# Minibinder design against a Chthonomonadaceae isomerase

The target was 1-(5-phosphoribosyl)-5-[(5-phosphoribosylamino)methylideneamino] imidazole-4-carboxamide isomerase from Chthonomonadaceae.

Target sequence, possibly a single domain: MDIYPAIDLKGGKCVRLSQGQFAQITTYSEDPLKMAKRWKAEGAQRLHIVDLDGARKGSPDPTNLEVLRQIVRQVGLPIQFGGGVRSGEVVERMLRLGVERVVVGTTAATEEKLIEGLFTVYGDKIVVGVDARDGMVAIQAWQMQVNEPALSFIGRMVKLGAKRFVFTDISKDGMLEGVNLEAIRNAAQAAQGRPLIASGGVTSMKDIEALLQLRQQHPNVEGAIIGKALYAGTLSLPEVIARVKAG

Starting binder: MSLRDVMRILREAIRKNGNHSAEEIAIRREAMRRIYERIGGGGNVEAVIELVMSWSEESLKSLLERLR

All structures and binding effects described here were computed predictions, not laboratory measurements.

## The hydrophobic patch and its borders

The first mutant changed binder leucine 51 to alanine. In helix 3, the leucine had rested against target Gly117 and Leu118. Swapped into the starting design, which served as the baseline, alanine severely impaired predicted binding. No reliable bound arrangement emerged, suggesting that a methyl group was too small to cover this patch.

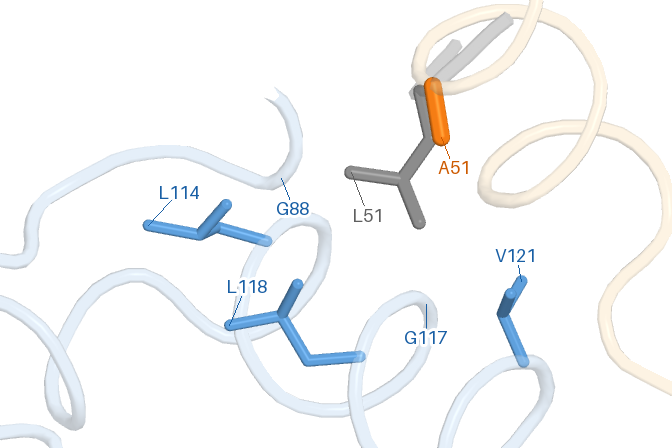
Leucine 51 to alanine, with the old side chain gray, the new one orange, and target residues including Gly117 and Leu118 blue. Here and below, any dashes link polar atoms that lie close in one sampled model; the description keeps to bonds found in a majority of the models.

Binder arginine 66 to phenylalanine replaced a helix 4 residue that formed a salt bridge with target Glu92 and touched Leu95 and Tyr122. I'd call it a heavy loser for predicted binding. The binder could not be placed with confidence, perhaps because a ring could not replace the charge pairing.

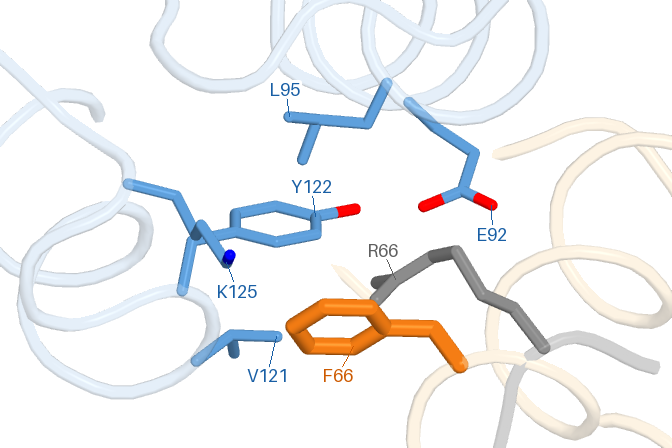
Arginine 66 to phenylalanine, near target Glu92, Leu95 and Tyr122.

Binder isoleucine 39 to threonine altered a helix 2 contact with target Thr120. What it did to predicted binding was strengthen it, and this mutant became the baseline. Threonine only grazed Thr120, while binder Ser59 gained a hydrogen bond to target Glu89 and binder Arg66 left target Tyr122. The benefit may have been indirect, since the local contact did not explain it.

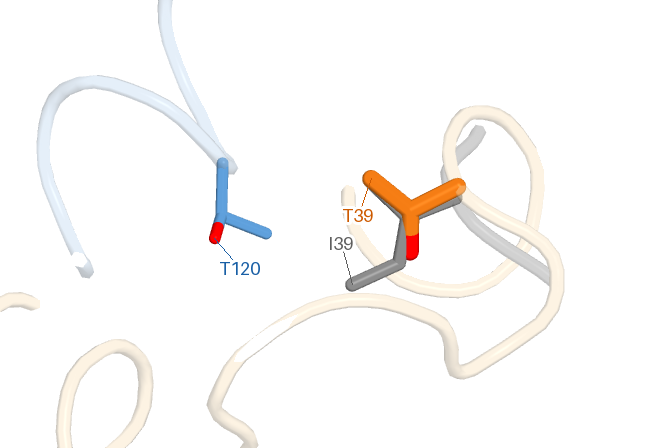
Isoleucine 39 to threonine, beside target Thr120.

Binder leucine 51 to glutamate revisited the contact with target Gly117 and Leu118. Applied to the baseline, it yielded a far looser binder in the prediction. Again no dependable complex formed, plausibly because burying a charge against a nonpolar surface is costly.

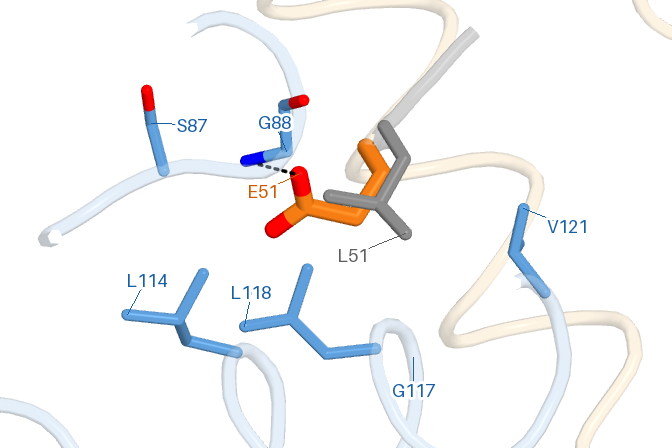
Leucine 51 to glutamate, near target Gly117, Leu118 and Val121.

## Helix 4 and the surface around target Glu92

Binder leucine 63 to asparagine replaced a residue that lay against target Glu92 and made a backbone hydrogen bond to it. The prediction flagged this mutant as probably much looser than the baseline. Asparagine hydrogen-bonded to Glu92, but the binder shifted. Despite new contacts elsewhere, its Ile35 lost target Val121 and its Asn44 lost target Glu116. Nonpolar bulk at 63 seemed to help seat the binder.

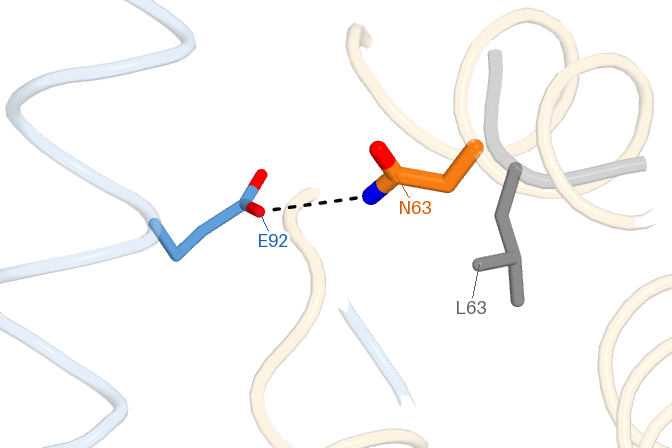
Leucine 63 to asparagine by target Glu92, with the old binder overlaid on the new pose.

The next mutant combined binder leucine 51 to glycine with leucine 63 to methionine. The former leucine had touched target Gly117 and Leu118, the latter Glu92. Together, the swaps sharply decreased predicted affinity. Gly51 made no lasting contact, whereas Met63 kept its predecessor's interactions. Losing the side chain at 51 was the likelier cause, though this mutant did not isolate it.

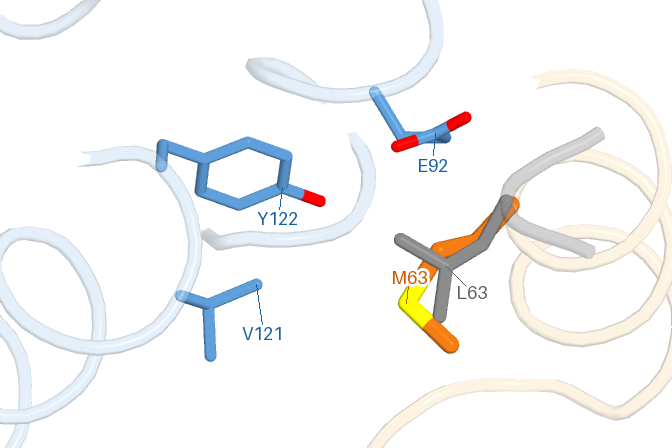
Leucine 63 to methionine, near target Glu92, Val121 and Tyr122.

Binder serine 59 to tyrosine enlarged a helix 4 residue that hydrogen-bonded to target Glu89. Swapped into the baseline, it greatly impaired modelled binding. The tyrosine touched target Gly88, Glu89 and Glu92 and hydrogen-bonded to Tyr122 and the Gly88 backbone. However, binder Trp55 lost its packing against Gly88 and Glu89, and binder Leu51 traded target Leu118 for Leu114. The ring probably won its contacts by crowding its neighbors.

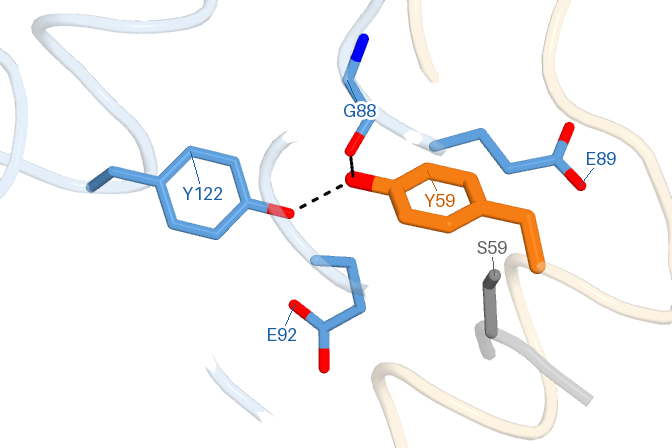
Serine 59 to tyrosine, among target Gly88, Glu89, Glu92 and Tyr122.

Binder leucine 63 to phenylalanine returned to the residue lying against target Glu92. I'd call it a winner for predicted binding, and it joined Thr39 in the baseline. Phenylalanine kept the Glu92 interactions and reached target Val121, which binder Leu51 now also touched while leaving target Gly117. A larger nonpolar side chain may have filled this space better.

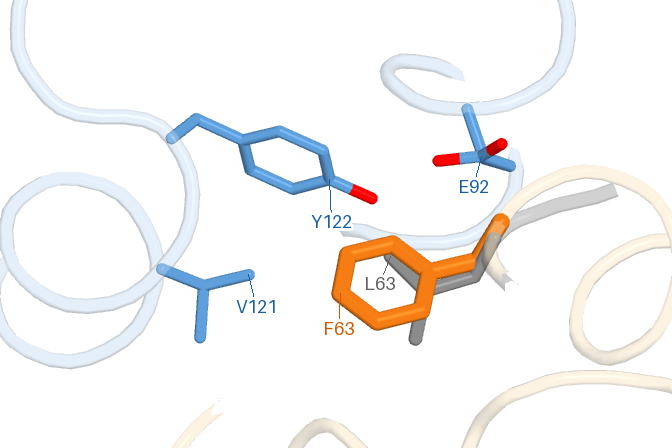
Leucine 63 to phenylalanine, near target Glu92, Val121 and Tyr122.

## Helix 4 and the loop before it

Binder tryptophan 55 to tyrosine changed a loop residue that now hydrogen-bonded to the target's Gly88 backbone and touched Val121 and Tyr122. What it did to predicted binding was leave it about as it was, so tryptophan stayed. Tyrosine kept that bond, leaned on target Gly88 and Glu89, and hydrogen-bonded to Tyr122, while binder Ser62 lost target Glu92. Either aromatic hydrogen-bond donor apparently suited the site.

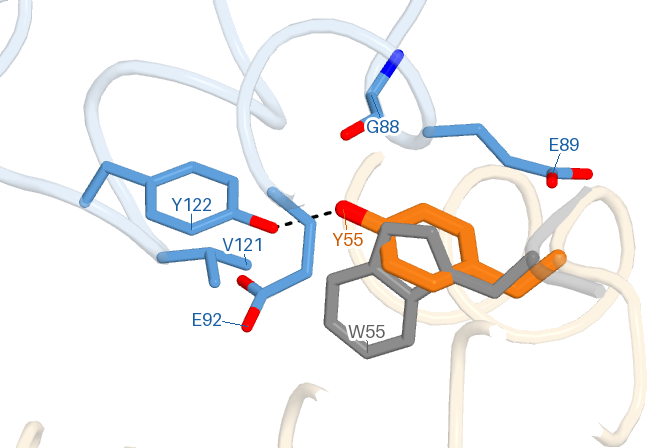
Tryptophan 55 to tyrosine, near target Gly88, Glu89 and Tyr122.

Binder serine 59 to glycine came with glutamate 65 to glycine. The serine had hydrogen-bonded to target Glu89 and touched Glu92; the glutamate had formed a salt bridge with target Arg96. Applied together, they yielded a binder predicted to be looser. The glycines scarcely reached those partners. Lost polar contacts or a floppier helix could have been responsible, and neither swap could be blamed alone.

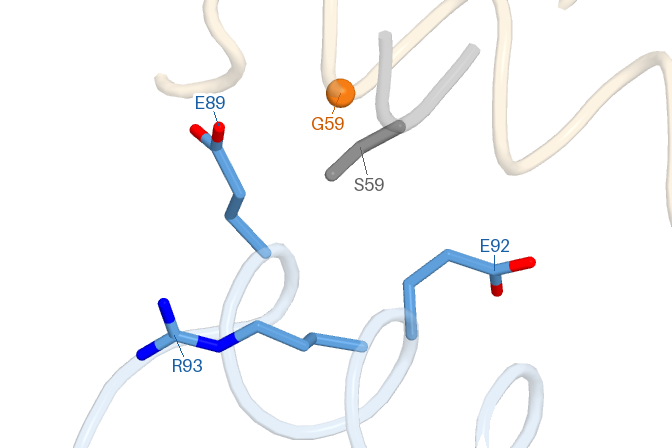
Serine 59 to glycine, near target Glu89, Glu92 and Arg93.

Binder phenylalanine 63 to methionine replaced the ring touching target Glu92 and Val121. The prediction flagged it as probably indistinguishable from the baseline, which was kept. Methionine held Glu92 but missed Val121, while binder Leu51 and Trp55 gained contacts. Reaching Val121 from position 63 therefore looked dispensable, with a long, flexible nonpolar chain serving about as well.

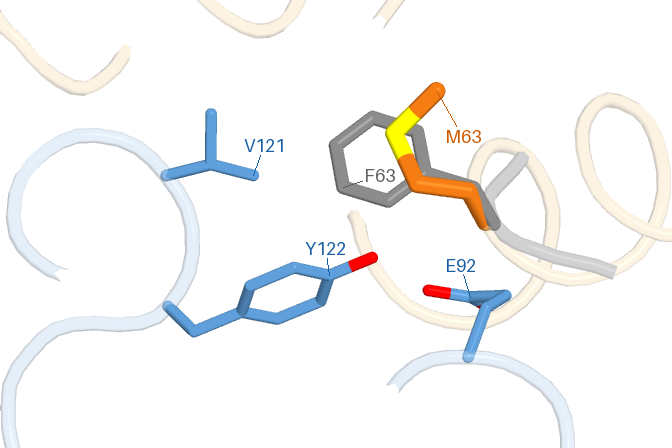
Phenylalanine 63 to methionine, near target Glu92, Val121 and Tyr122.

Binder glutamate 37 to alanine was paired with phenylalanine 63 to leucine. The glutamate, in helix 2, had no persistent target partner; the ring touched target Glu92 and Val121. Within the binder, the pair greatly decreased computed affinity. Ala37 stayed off the target, and Leu63 kept Glu92, but binder positions 51, 55 and 63 all lost Val121. This fit the earlier preference for phenylalanine over leucine, although alanine may have contributed.

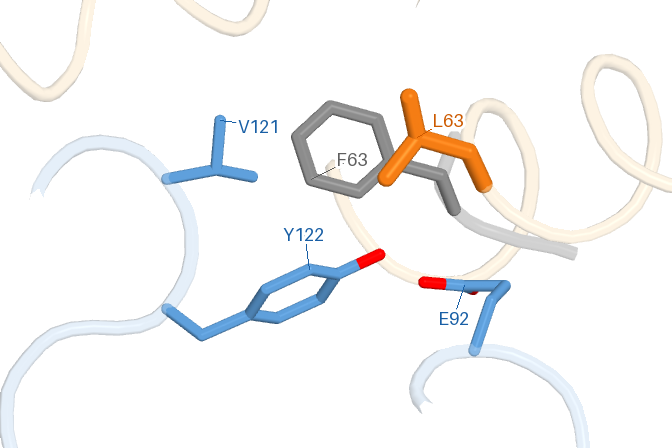
Phenylalanine 63 to leucine, near target Glu92, Val121 and Tyr122.

Binder arginine 66 to tryptophan replaced the residue that paired with target Glu92 and touched Leu95. Swapped into the baseline, it badly impaired predicted binding. Tryptophan lay against target Leu95 and Tyr122, but the salt bridge was gone. As with phenylalanine here, aromatic bulk seemed a poor substitute for positive charge.

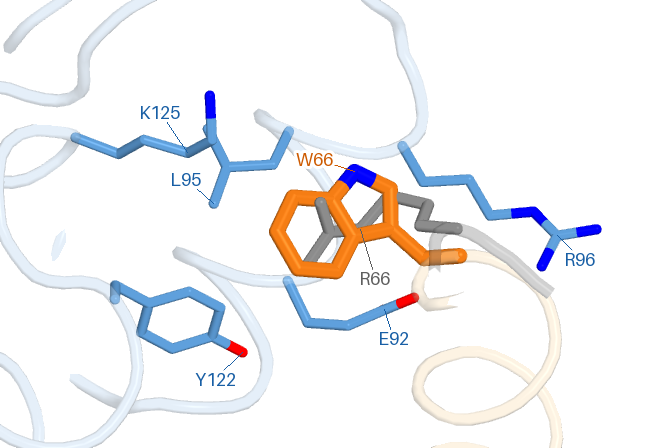
Arginine 66 to tryptophan, near target Glu92, Leu95 and Tyr122.

Binder serine 56 to glycine changed a loop residue with backbone and side-chain hydrogen bonds to target Glu89. I'd call it neutral for predicted binding, and serine stayed. The backbone bond survived, suggesting that the hydroxyl added little.

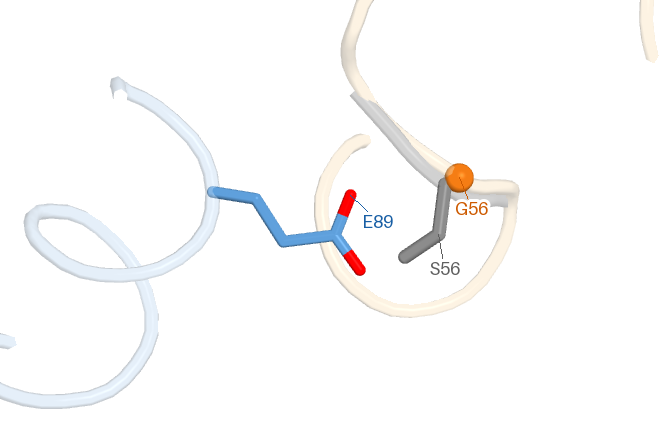
Serine 56 to glycine, beside target Glu89.

## Across helices 2, 3 and 4

Binder valine 45 to methionine accompanied serine 59 to threonine. The valine, in helix 3, had no stable target contact; the serine hydrogen-bonded to target Glu89 and touched Glu92. What the pair did to modelled binding was strengthen it, and both entered the baseline. Met45 just brushed target Thr120, while Thr59 kept serine's interactions and added packing against Glu89. Binder Asn44 also gained a backbone hydrogen bond to Thr120. Threonine's extra methyl may have improved the fit, but neither swap was tested alone.

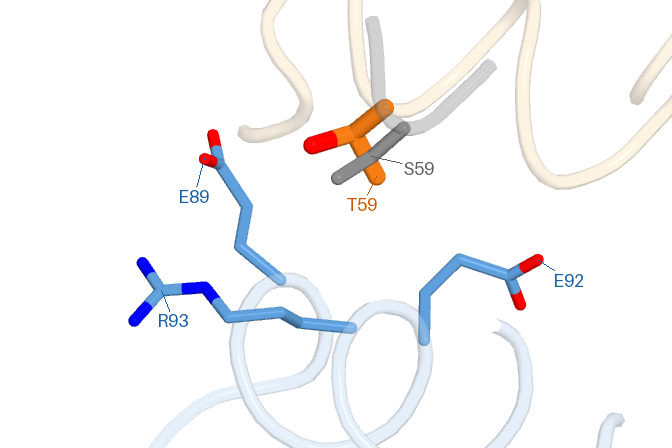
Serine 59 to threonine, near target Glu89, Glu92 and Arg93.

Binder histidine 20 to phenylalanine came with isoleucine 35 to valine. The histidine sat in a loop without a regular target partner, and the helix 2 isoleucine touched target Val121. The swaps did not appreciably alter predicted affinity and were not kept. Phe20 found no partner and Val35 still reached Val121, which probably explained the tolerance.

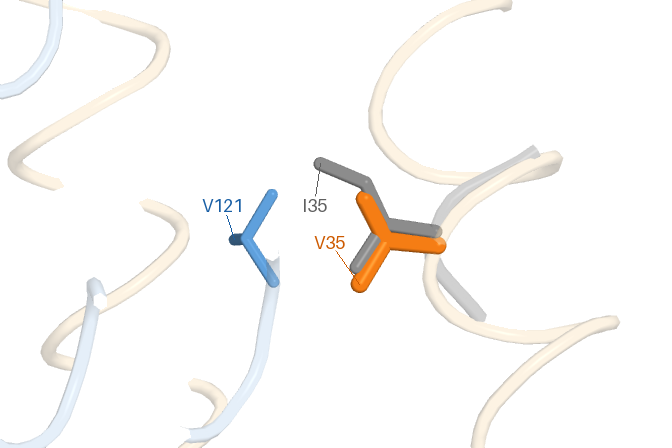
Isoleucine 35 to valine, beside target Val121.

Binder arginine 38 to lysine changed a helix 2 residue with no sustained target contact. Swapped into the baseline, it left predicted binding essentially unchanged and was not retained. Lysine likewise did not engage the target, so this charge-preserving swap presumably disturbed little.

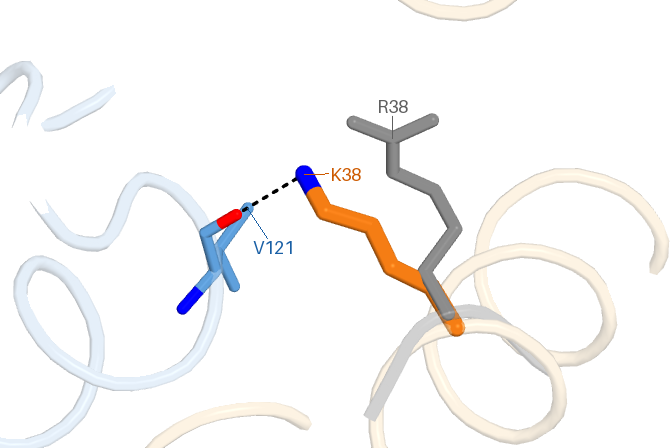
Arginine 38 to lysine, shown with target Val121.

## The whole interface

The best design carried isoleucine 39 to threonine, valine 45 to methionine, serine 59 to threonine and leucine 63 to phenylalanine. It was predicted to bind far better than the start, with a confidently modelled interface.

Final binder: MSLRDVMRILREAIRKNGNHSAEEIAIRREAMRRIYERTGGGGNMEAVIELVMSWSEETLKSFLERLR

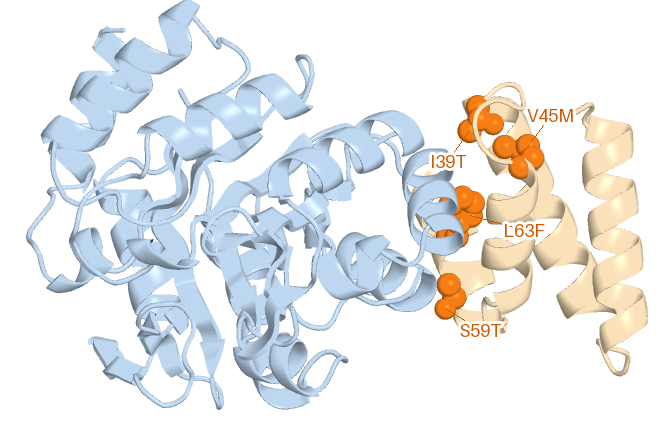
The final complex, with the target pale blue, the binder pale orange and side chains that differ from the start as orange spheres.

The predictions favored a nonpolar center with polar contacts around it. Binder Leu51 covered target Leu118 and Val121, and binder Arg66 paired with target Glu92. On the binder, position 63 did best with phenylalanine or methionine, 55 accepted tryptophan or tyrosine, 59 suited a small hydroxyl-bearing residue facing target Glu89, and 39 preferred threonine to isoleucine. Binder Glu50 and Glu65 formed salt bridges with target Lys113 and Arg96, respectively, though their individual worth was untested.

The predictions argued against shrinking or charging binder position 51, placing asparagine at 63, or putting an aromatic ring at 59 or 66. Added contacts did not ensure better predicted binding when neighboring residues lost theirs.